# Mutations in a nanobody designed against a Streptomyces niveus cupin domain-containing protein

The target is a cupin domain-containing protein from Streptomyces niveus.

Target sequence: MTDTLITGTGRFRITSLRSLHDEFEGLRKGTEGIGHHPGIAVYPVLWSSPRDGSPATPKEAFVHFAAGSRYPVLDRHDHSGEILIVVDGELDDGVRIHRPGTLIYSPRGSSHRPGSRQGCLVYIFFPDL

Starting nanobody, numbered sequentially along the chain: QVQLQESGGGLVQAGGSLRLSCAASGSDFEILVVGWYRQAPGKQRELVAHSYSDGGTNYADSVKGRFTISRDNAKNTVYLQMNSLKPEDTAVYYCNAEAVSRDNRLYRYWGQGTQVTVSS

Predicted structure:
């Protein structure tokens, strides 16, 4: 559940990763329209706003990896670097296994093929989108 | 690219019914979420209903029990059956799709909108 915070200049939205994770646990099944790879579901939080009229893509999202899932192709960061935080479970990026609380910055031009043996939830952010 | 074409808008009396259609076309995409948003003058665009590829649906509280979303996957078309229409349902209704393209990225697409006007 997301709380609304009242401030002097506007409204801020404050939530914890634990609270947000619990909300996504309740919603992650059945959101097939967000999941575009077997066992991998994307839950957009913020969509990009391209000025050139191109279609929007997630700028911020949670991504759930079911146990045994892996991105089926190389995930390229051609348009922006990626900030990824492991929220729950463990992320296997093909080189290392990352535990909750790990922040990974992948620079523009990098690529990886992420997956998870036991399942995981990650937060991703594309600052240059 | 996905192209979305709405139809079925118009003027209707309060208490009446209207059915909106949205046909999706284009190449090299897989539609995962399709649905409807609406925008009344002076207000922000708001979700009306989503239809997910697994058959699940989601509705805004203001339309539950009155509106029904359905889809025909063979025609790549989504429908919004709107019953018991109220003047506050007056808005431009936009078809929306979230689709994966050939580059394996999720994109969000919008139609151009269709006007629904409910007279009292």
């Amino acid at each position: 559940m997301t709380d609304t915070l009242i401030t002097g200049t506007g409204r801020f939205r404050i939530t914890s990763l634990r609270s947000l994770h619990d909300e996504f646990e309740g919603l992650r099944k059945g959101t097939e329209g967000i999941g575009h790879h077997p066992g991998i579901a994307v839950y957009p939080v913020l969509w990009s706003s391209p000025r050139d009229g191109s279609p929007a893509t997630p700028k911020e999202a949670f991504v759930h990896f079911a146990a045994g899932s892996r991105y089926p192709v190389l995930d390229r960061h051609d348009h922006s670097g990626e900030i990824l935080i492991v929220v729950d479970g463990e992320l296997d990026d093909g080189v290392r296994i990352h535990r909750p609380g790990t922040l990974i910055y992948s620079p523009r031009g990098s690529s990886h093929r992420p997956g998870s043996r036991q399942g995981c939830l990650v937060y991703i952010f594309f600052p240059d989108l | 690219q996905v192209q979305l074409q709405e139809s079925g808008g118009g003027l209707v009396q309060a208490g009446g019914s209207l059915r909106l259609s949205c046909a999706a076309s284009g190449s090299d995409f897989e539609i995962l979420v399709v649905g409807w948003y609406r925008q009344a003058p002076g207000k922000q665009r708001e979700l009306v209903a989503h239809s997910y590829s697994d058959g699940g649906t989601n509705y805004a509280d203001s339309v539950k029990g009155r509106f029904t979303i359905s889809r025909d996957n063979a025609k790549n078309t989504v429908y919004l059956q709107m019953n018991s229409l109220k003047p506050e349902d007056t808005a431009v209704y936009y078809c929306n799709a979230e689709a994966v393209s050939r580059d394996n990225r999720l994109y969000r697409y919008w139609g151009q909108g269709t006007q629904v006007t409910v007279s009292s």

All structures and binding effects described here are predicted by computation, and none has been measured in the laboratory.

## Trial 1: L32R and L106G

With L32R in CDR1 and L106G in CDR3, computed binding goes down sharply. In the starting design, binder Leu32 rests against target Ile34 and His36, while binder Leu106 lies against target Trp47 and Pro58 and forms a backbone hydrogen bond with Thr57. The variant cannot be placed reliably on the target. Putting a charge beside Ile34 and removing a side chain from Trp47 could each disrupt nonpolar packing, but their effects cannot be separated. The starting design remains the incumbent.

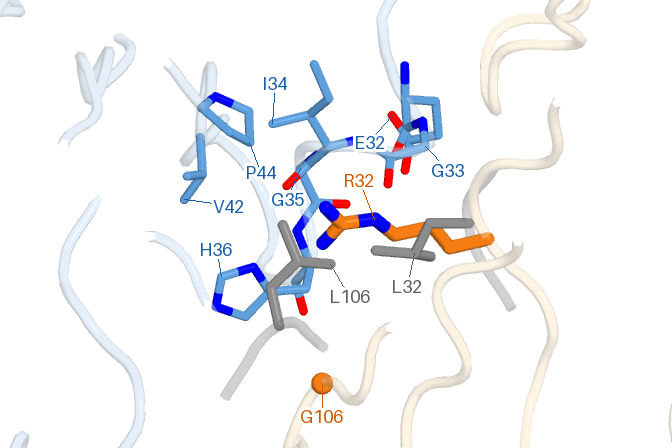
L106G and L32R are overlaid on the earlier pose near target Ile34, His36 and Pro44, with old side chains in gray, new ones in orange and target residues in blue. In every panel, a dashed line is a polar contact in that particular model; the text counts only contacts that most of the models share.

## Trial 2: Y109A

Y109A in CDR3 sends computed binding far down. Binder Tyr109 sits against target Pro55, and the alanine variant has no dependable binding mode. Aromatic rings pair well with proline, so a methyl group probably leaves too little surface for this contact. Tyr109 is kept.

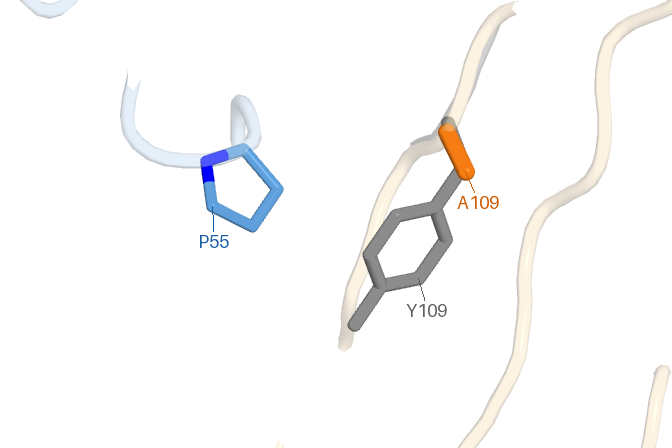
Y109A is shown beside target Pro55, with the variant laid onto the earlier pose.

## Trial 3: S53N

After S53N in CDR2, computed binding goes down steeply. Binder Ser53 has no persistent contact with the target, so no lost interaction explains why the variant's placement becomes uncertain. The larger asparagine may crowd the loop or alter its shape. The mutation is discarded.

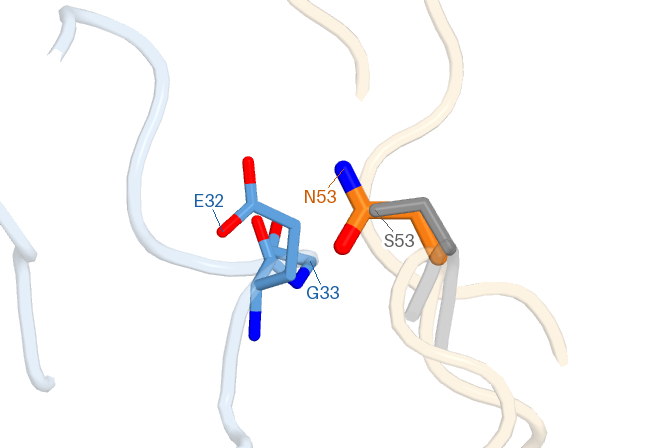
S53N is superimposed on the earlier pose near target Glu32 and Gly33.

## Trial 4: V34L

Computed binding goes up with V34L in CDR1. Neither valine nor leucine holds a contact with the target, and the changes appear elsewhere. Binder Asn58 gains a hydrogen bond to the backbone of target Gly30, and binder Asn104 gains one to target His36. Less favorably, binder Asp54 now lies near the similarly charged target Glu32. Leucine may act indirectly, by adjusting how the binding loops are supported. This variant becomes the incumbent.

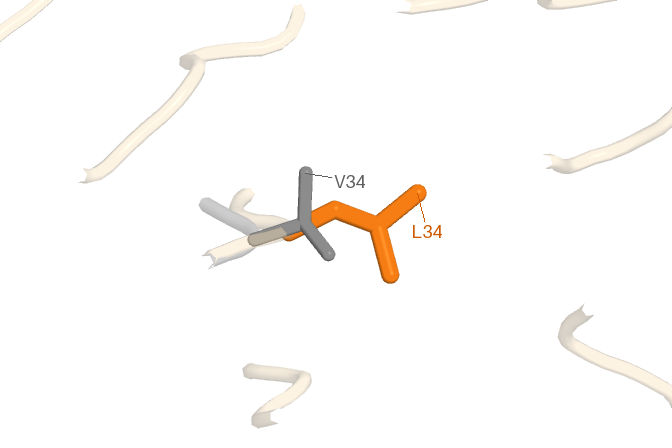
V34L is shown in close-up, with no target residue near enough to be drawn.

## Trial 5: S101D

S101D in CDR3 brings computed binding down. Neither side chain engages the target consistently, but binder Arg105 loses its packing against target His79. The added negative charge may draw that arginine away or reshape the loop. The incumbent keeps Ser101.

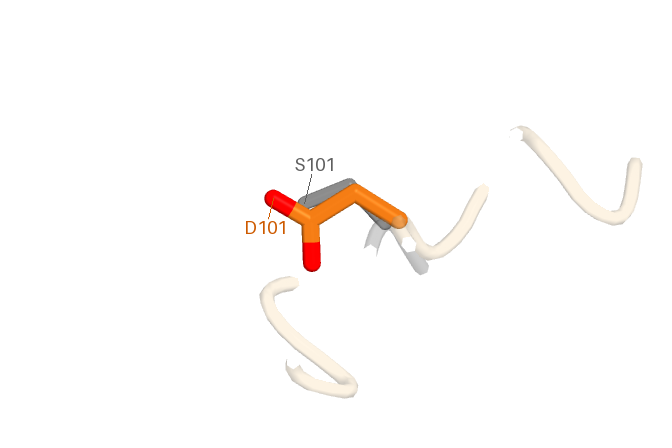
S101D is shown without target residues, as none lies close enough.

## Trial 6: Y107R

With Y107R in CDR3, computed binding goes down by a wide margin. Binder Tyr107 covers target Pro55 and Thr57, whereas the arginine variant finds no well-defined position on the target. A flexible, charged side chain is probably a poor substitute for a flat ring on this uncharged patch. The incumbent stands.

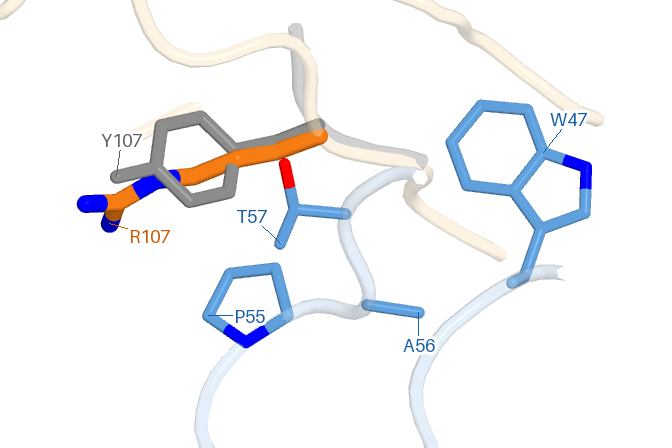
Y107R is laid onto the earlier pose beside target Trp47, Pro55, Ala56 and Thr57.

## Trial 7: R108K

Computed binding goes down heavily with R108K in CDR3. Binder Arg108 lies against target Trp47, and its backbone forms a hydrogen bond with the backbone of target Ala56. With lysine, the complex is no longer modelled convincingly. Positive charge is conserved, which suggests that shape matters: arginine's flat guanidinium group can stack on a tryptophan ring in a way that lysine's amine cannot. The mutation is not retained.

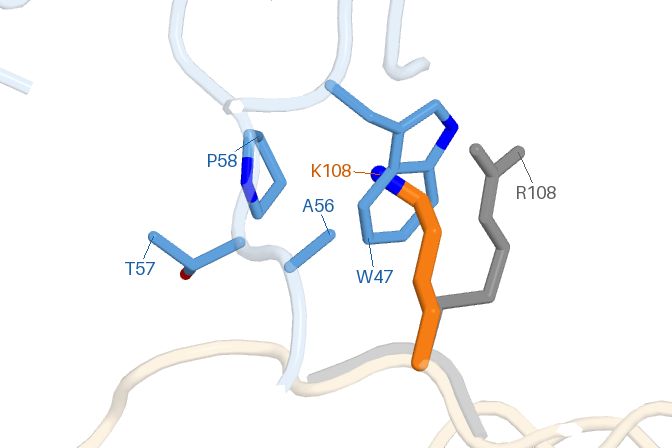
R108K is overlaid on the earlier pose with target Trp47, Ala56, Thr57 and Pro58.

## Trial 8: R108L

R108L, at the same CDR3 position, takes computed binding far down. No reliable arrangement emerges to replace the arginine's contacts with target Trp47 and Ala56. Taken with the lysine result, this suggests that neither charge nor hydrophobicity alone is enough, and that arginine's reach and planar tip may both count. Arg108 stays.

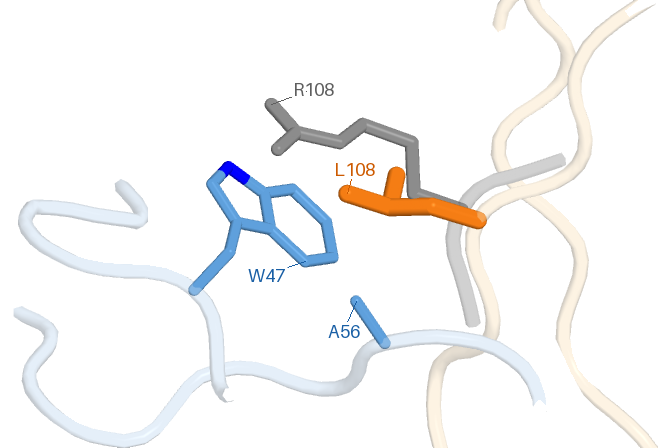
R108L is superimposed on the earlier pose next to target Trp47 and Ala56.

## Trial 9: R105Y

When R105Y is made in CDR3, computed binding goes down. Binder Arg105 both packs against target His79 and forms a hydrogen bond with it. Tyrosine preserves the packing but hydrogen-bonds to the backbone of target Arg76 and Asp78 instead, and binder Asn104 loses its hydrogen bond to target His36. The new bonds apparently do not make up for those lost, so the incumbent is unchanged.

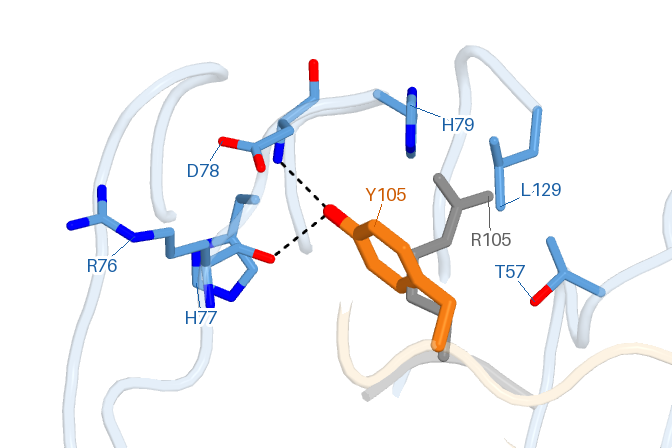
R105Y is shown with nearby target residues, including Arg76, Asp78 and His79.

## Trial 10: N58I and N104G

Combining N58I in CDR2 with N104G in CDR3 moves computed binding up. Binder position 58 trades its hydrogen bond to the backbone of target Gly30 for packing against Thr31 and Glu32. Position 104 gives up its hydrogen bond to target His36 and keeps no stable contact. Isoleucine may suit the nonpolar portions of the threonine and glutamate, and glycine may relieve strain in the loop, but neither mutation is tested alone. Both join V34L in the new incumbent.

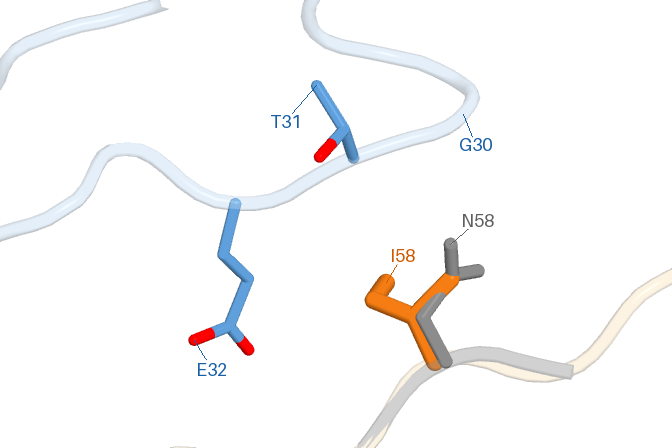
N58I is shown beside target Gly30, Thr31 and Glu32.

## Trial 11: D103E

D103E in CDR3 leaves computed binding about level. Binder Asp103 only grazes target His79, and glutamate makes no lasting contact. Elsewhere, binder Ile58 picks up target Gly30 and lets go of Glu32. Position 103 seems peripheral enough to accept either acidic side chain. The incumbent retains Asp103.

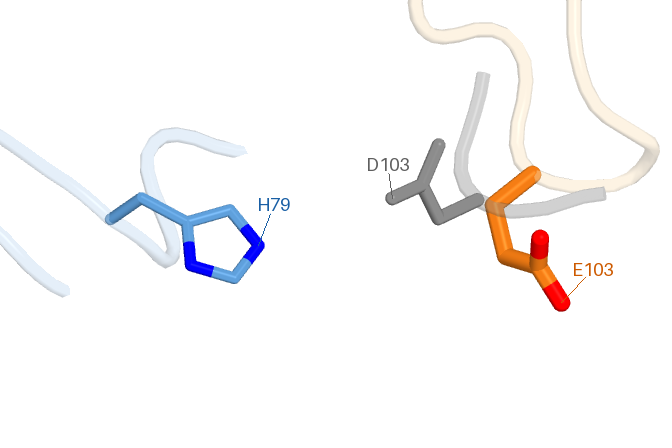
D103E is shown near target His79.

## Trial 12: Y107W

Computed binding goes down with Y107W in CDR3. Tryptophan lies against target Pro55 and Thr57 just as tyrosine does, so the contacts do not explain the decline. The loss is smaller than that seen earlier with arginine, consistent with a site that prefers an aromatic ring but fits the bulkier indole less well. Tyr107 is kept.

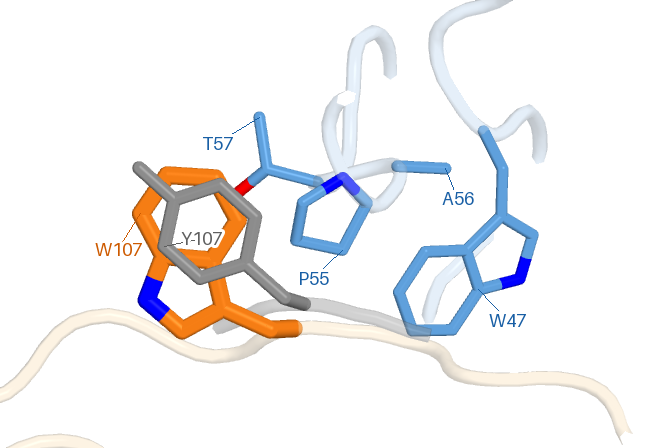
Y107W is shown with target Trp47, Pro55, Ala56 and Thr57.

## Trial 13: G56Y and Y107F

With G56Y in CDR2 and Y107F in CDR3, computed binding goes down a long way. Binder Phe107 keeps the contacts with target Pro55 and Thr57, but the nanobody shifts on the target. Binder Gly56 just reaches target Glu32, whereas Tyr56 brushes Gly26 and Lys29. Binder Tyr52 loses both its packing on Glu32 and its hydrogen bond to that residue's backbone, and binder Asp54 also moves away from Glu32.

These changes cluster in CDR2 and suggest that bulk at position 56 displaces the loop, although the missing hydroxyl at position 107 may also matter. Neither mutation is carried forward.

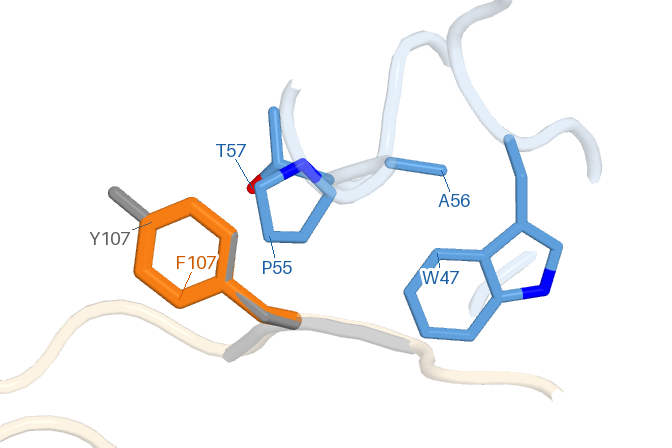
Y107F is shown with target Trp47, Pro55, Ala56 and Thr57, with the old binder laid onto the new pose.

## Trial 14: Y107Q

Y107Q in CDR3 drives computed binding sharply down. Glutamine still touches target Pro55 but no longer packs against Thr57, and the neighboring binder Leu106 loses its backbone hydrogen bond to Thr57. The tyrosine ring therefore appears both to cover this patch and to steady the adjacent backbone. The incumbent stands.

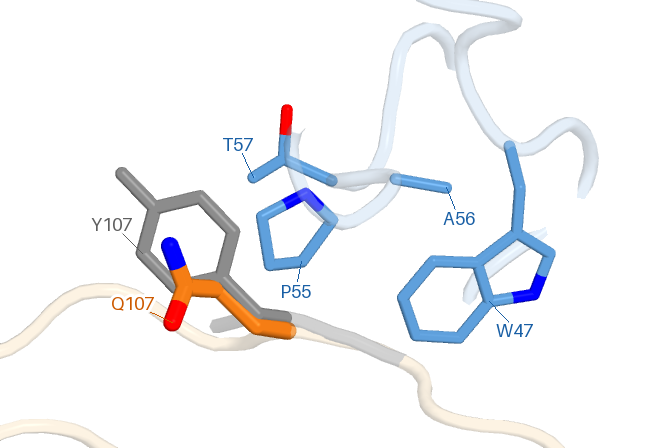
Y107Q is shown next to target Trp47, Pro55, Ala56 and Thr57.

## Trial 15: D54S

On making D54S in CDR2, computed binding goes up. Binder Asp54 places a negative charge close to target Glu32, whereas the neutral serine forms a hydrogen bond with it. Replacing repulsion with a favorable polar contact is the likely cause of the gain, which comes even though binder Ile58 stops packing against Glu32. The variant becomes the incumbent.

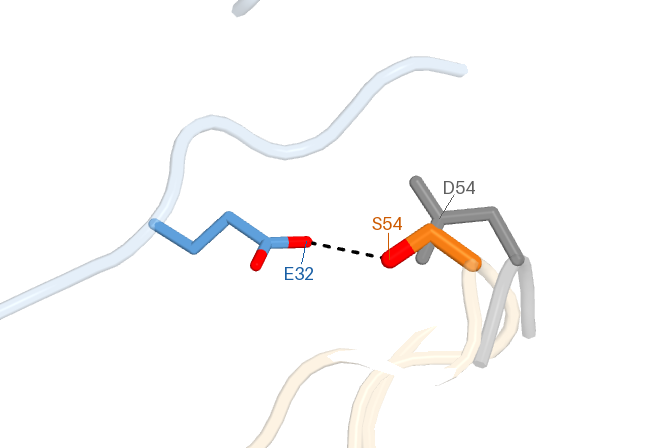
D54S is shown beside target Glu32.

## Trial 16: E98Q

Computed binding is essentially unchanged by E98Q in CDR3. Glutamate and glutamine both rest against target Trp47, suggesting that this contact depends more on their shared shape than on charge. Binder Arg105 loses its hydrogen bond to target His79 at no evident net cost. The incumbent keeps Glu98.

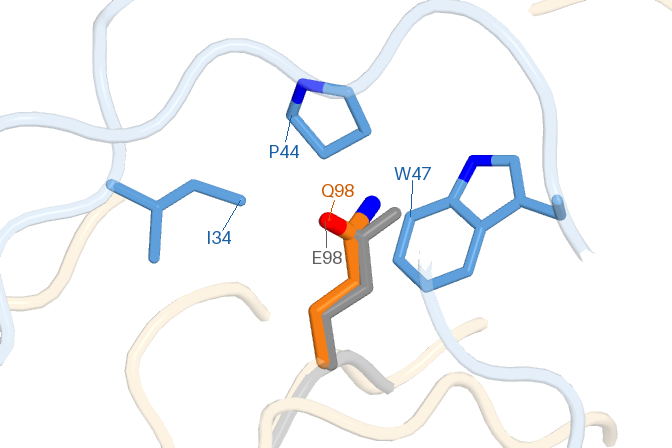
E98Q is shown with target Ile34, Pro44 and Trp47.

## Final design and the target's preferences

The best design is the variant from trial 15, which carries V34L, D54S, N58I and N104G. Its computed binding is far above that of the starting nanobody, and its interface is predicted with confidence.

Final sequence: QVQLQESGGGLVQAGGSLRLSCAASGSDFEILVLGWYRQAPGKQRELVAHSYSSGGTIYADSVKGRFTISRDNAKNTVYLQMNSLKPEDTAVYYCNAEAVSRDGRLYRYWGQGTQVTVSS

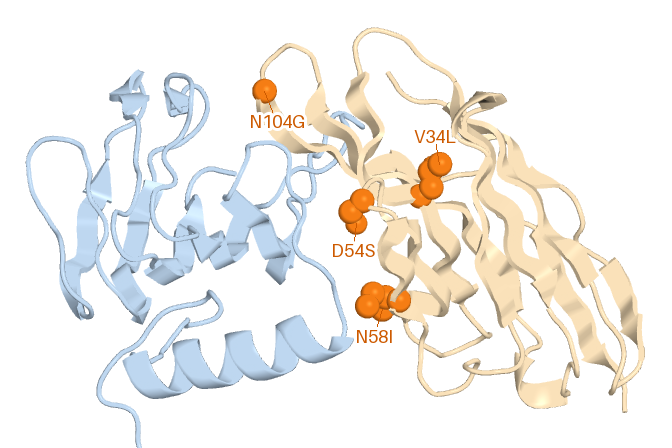
The final complex is shown with the target in pale blue, the binder in pale orange and the side chains that differ from the start as orange spheres.

The predictions favor keeping binder residues 106 to 109 intact against target Trp47 and the stretch from Pro55 to Pro58, with backbone hydrogen bonds to Ala56 and Thr57. Tyrosine is preferred at binder positions 107 and 109, and arginine at 108, where even lysine is costly. Leu106 and Leu32 supply nonpolar packing around target Ile34, although they were only mutated together. Arginine is favored over tyrosine at binder position 105, facing target His79.

Around target Gly30 to Glu32, the predictions favor a small, neutral hydrogen-bond donor at binder position 54, alongside the contact from Tyr52. Isoleucine at 58 is favored in combination with glycine at 104, and leucine at 34 appears to help indirectly. Binder positions 98 and 103 tolerate the conservative changes tried. The modelled results argue against an acidic side chain facing target Glu32, a non-aromatic or larger residue at binder position 107, asparagine at 53, aspartate at 101 and, less certainly, bulk at 56.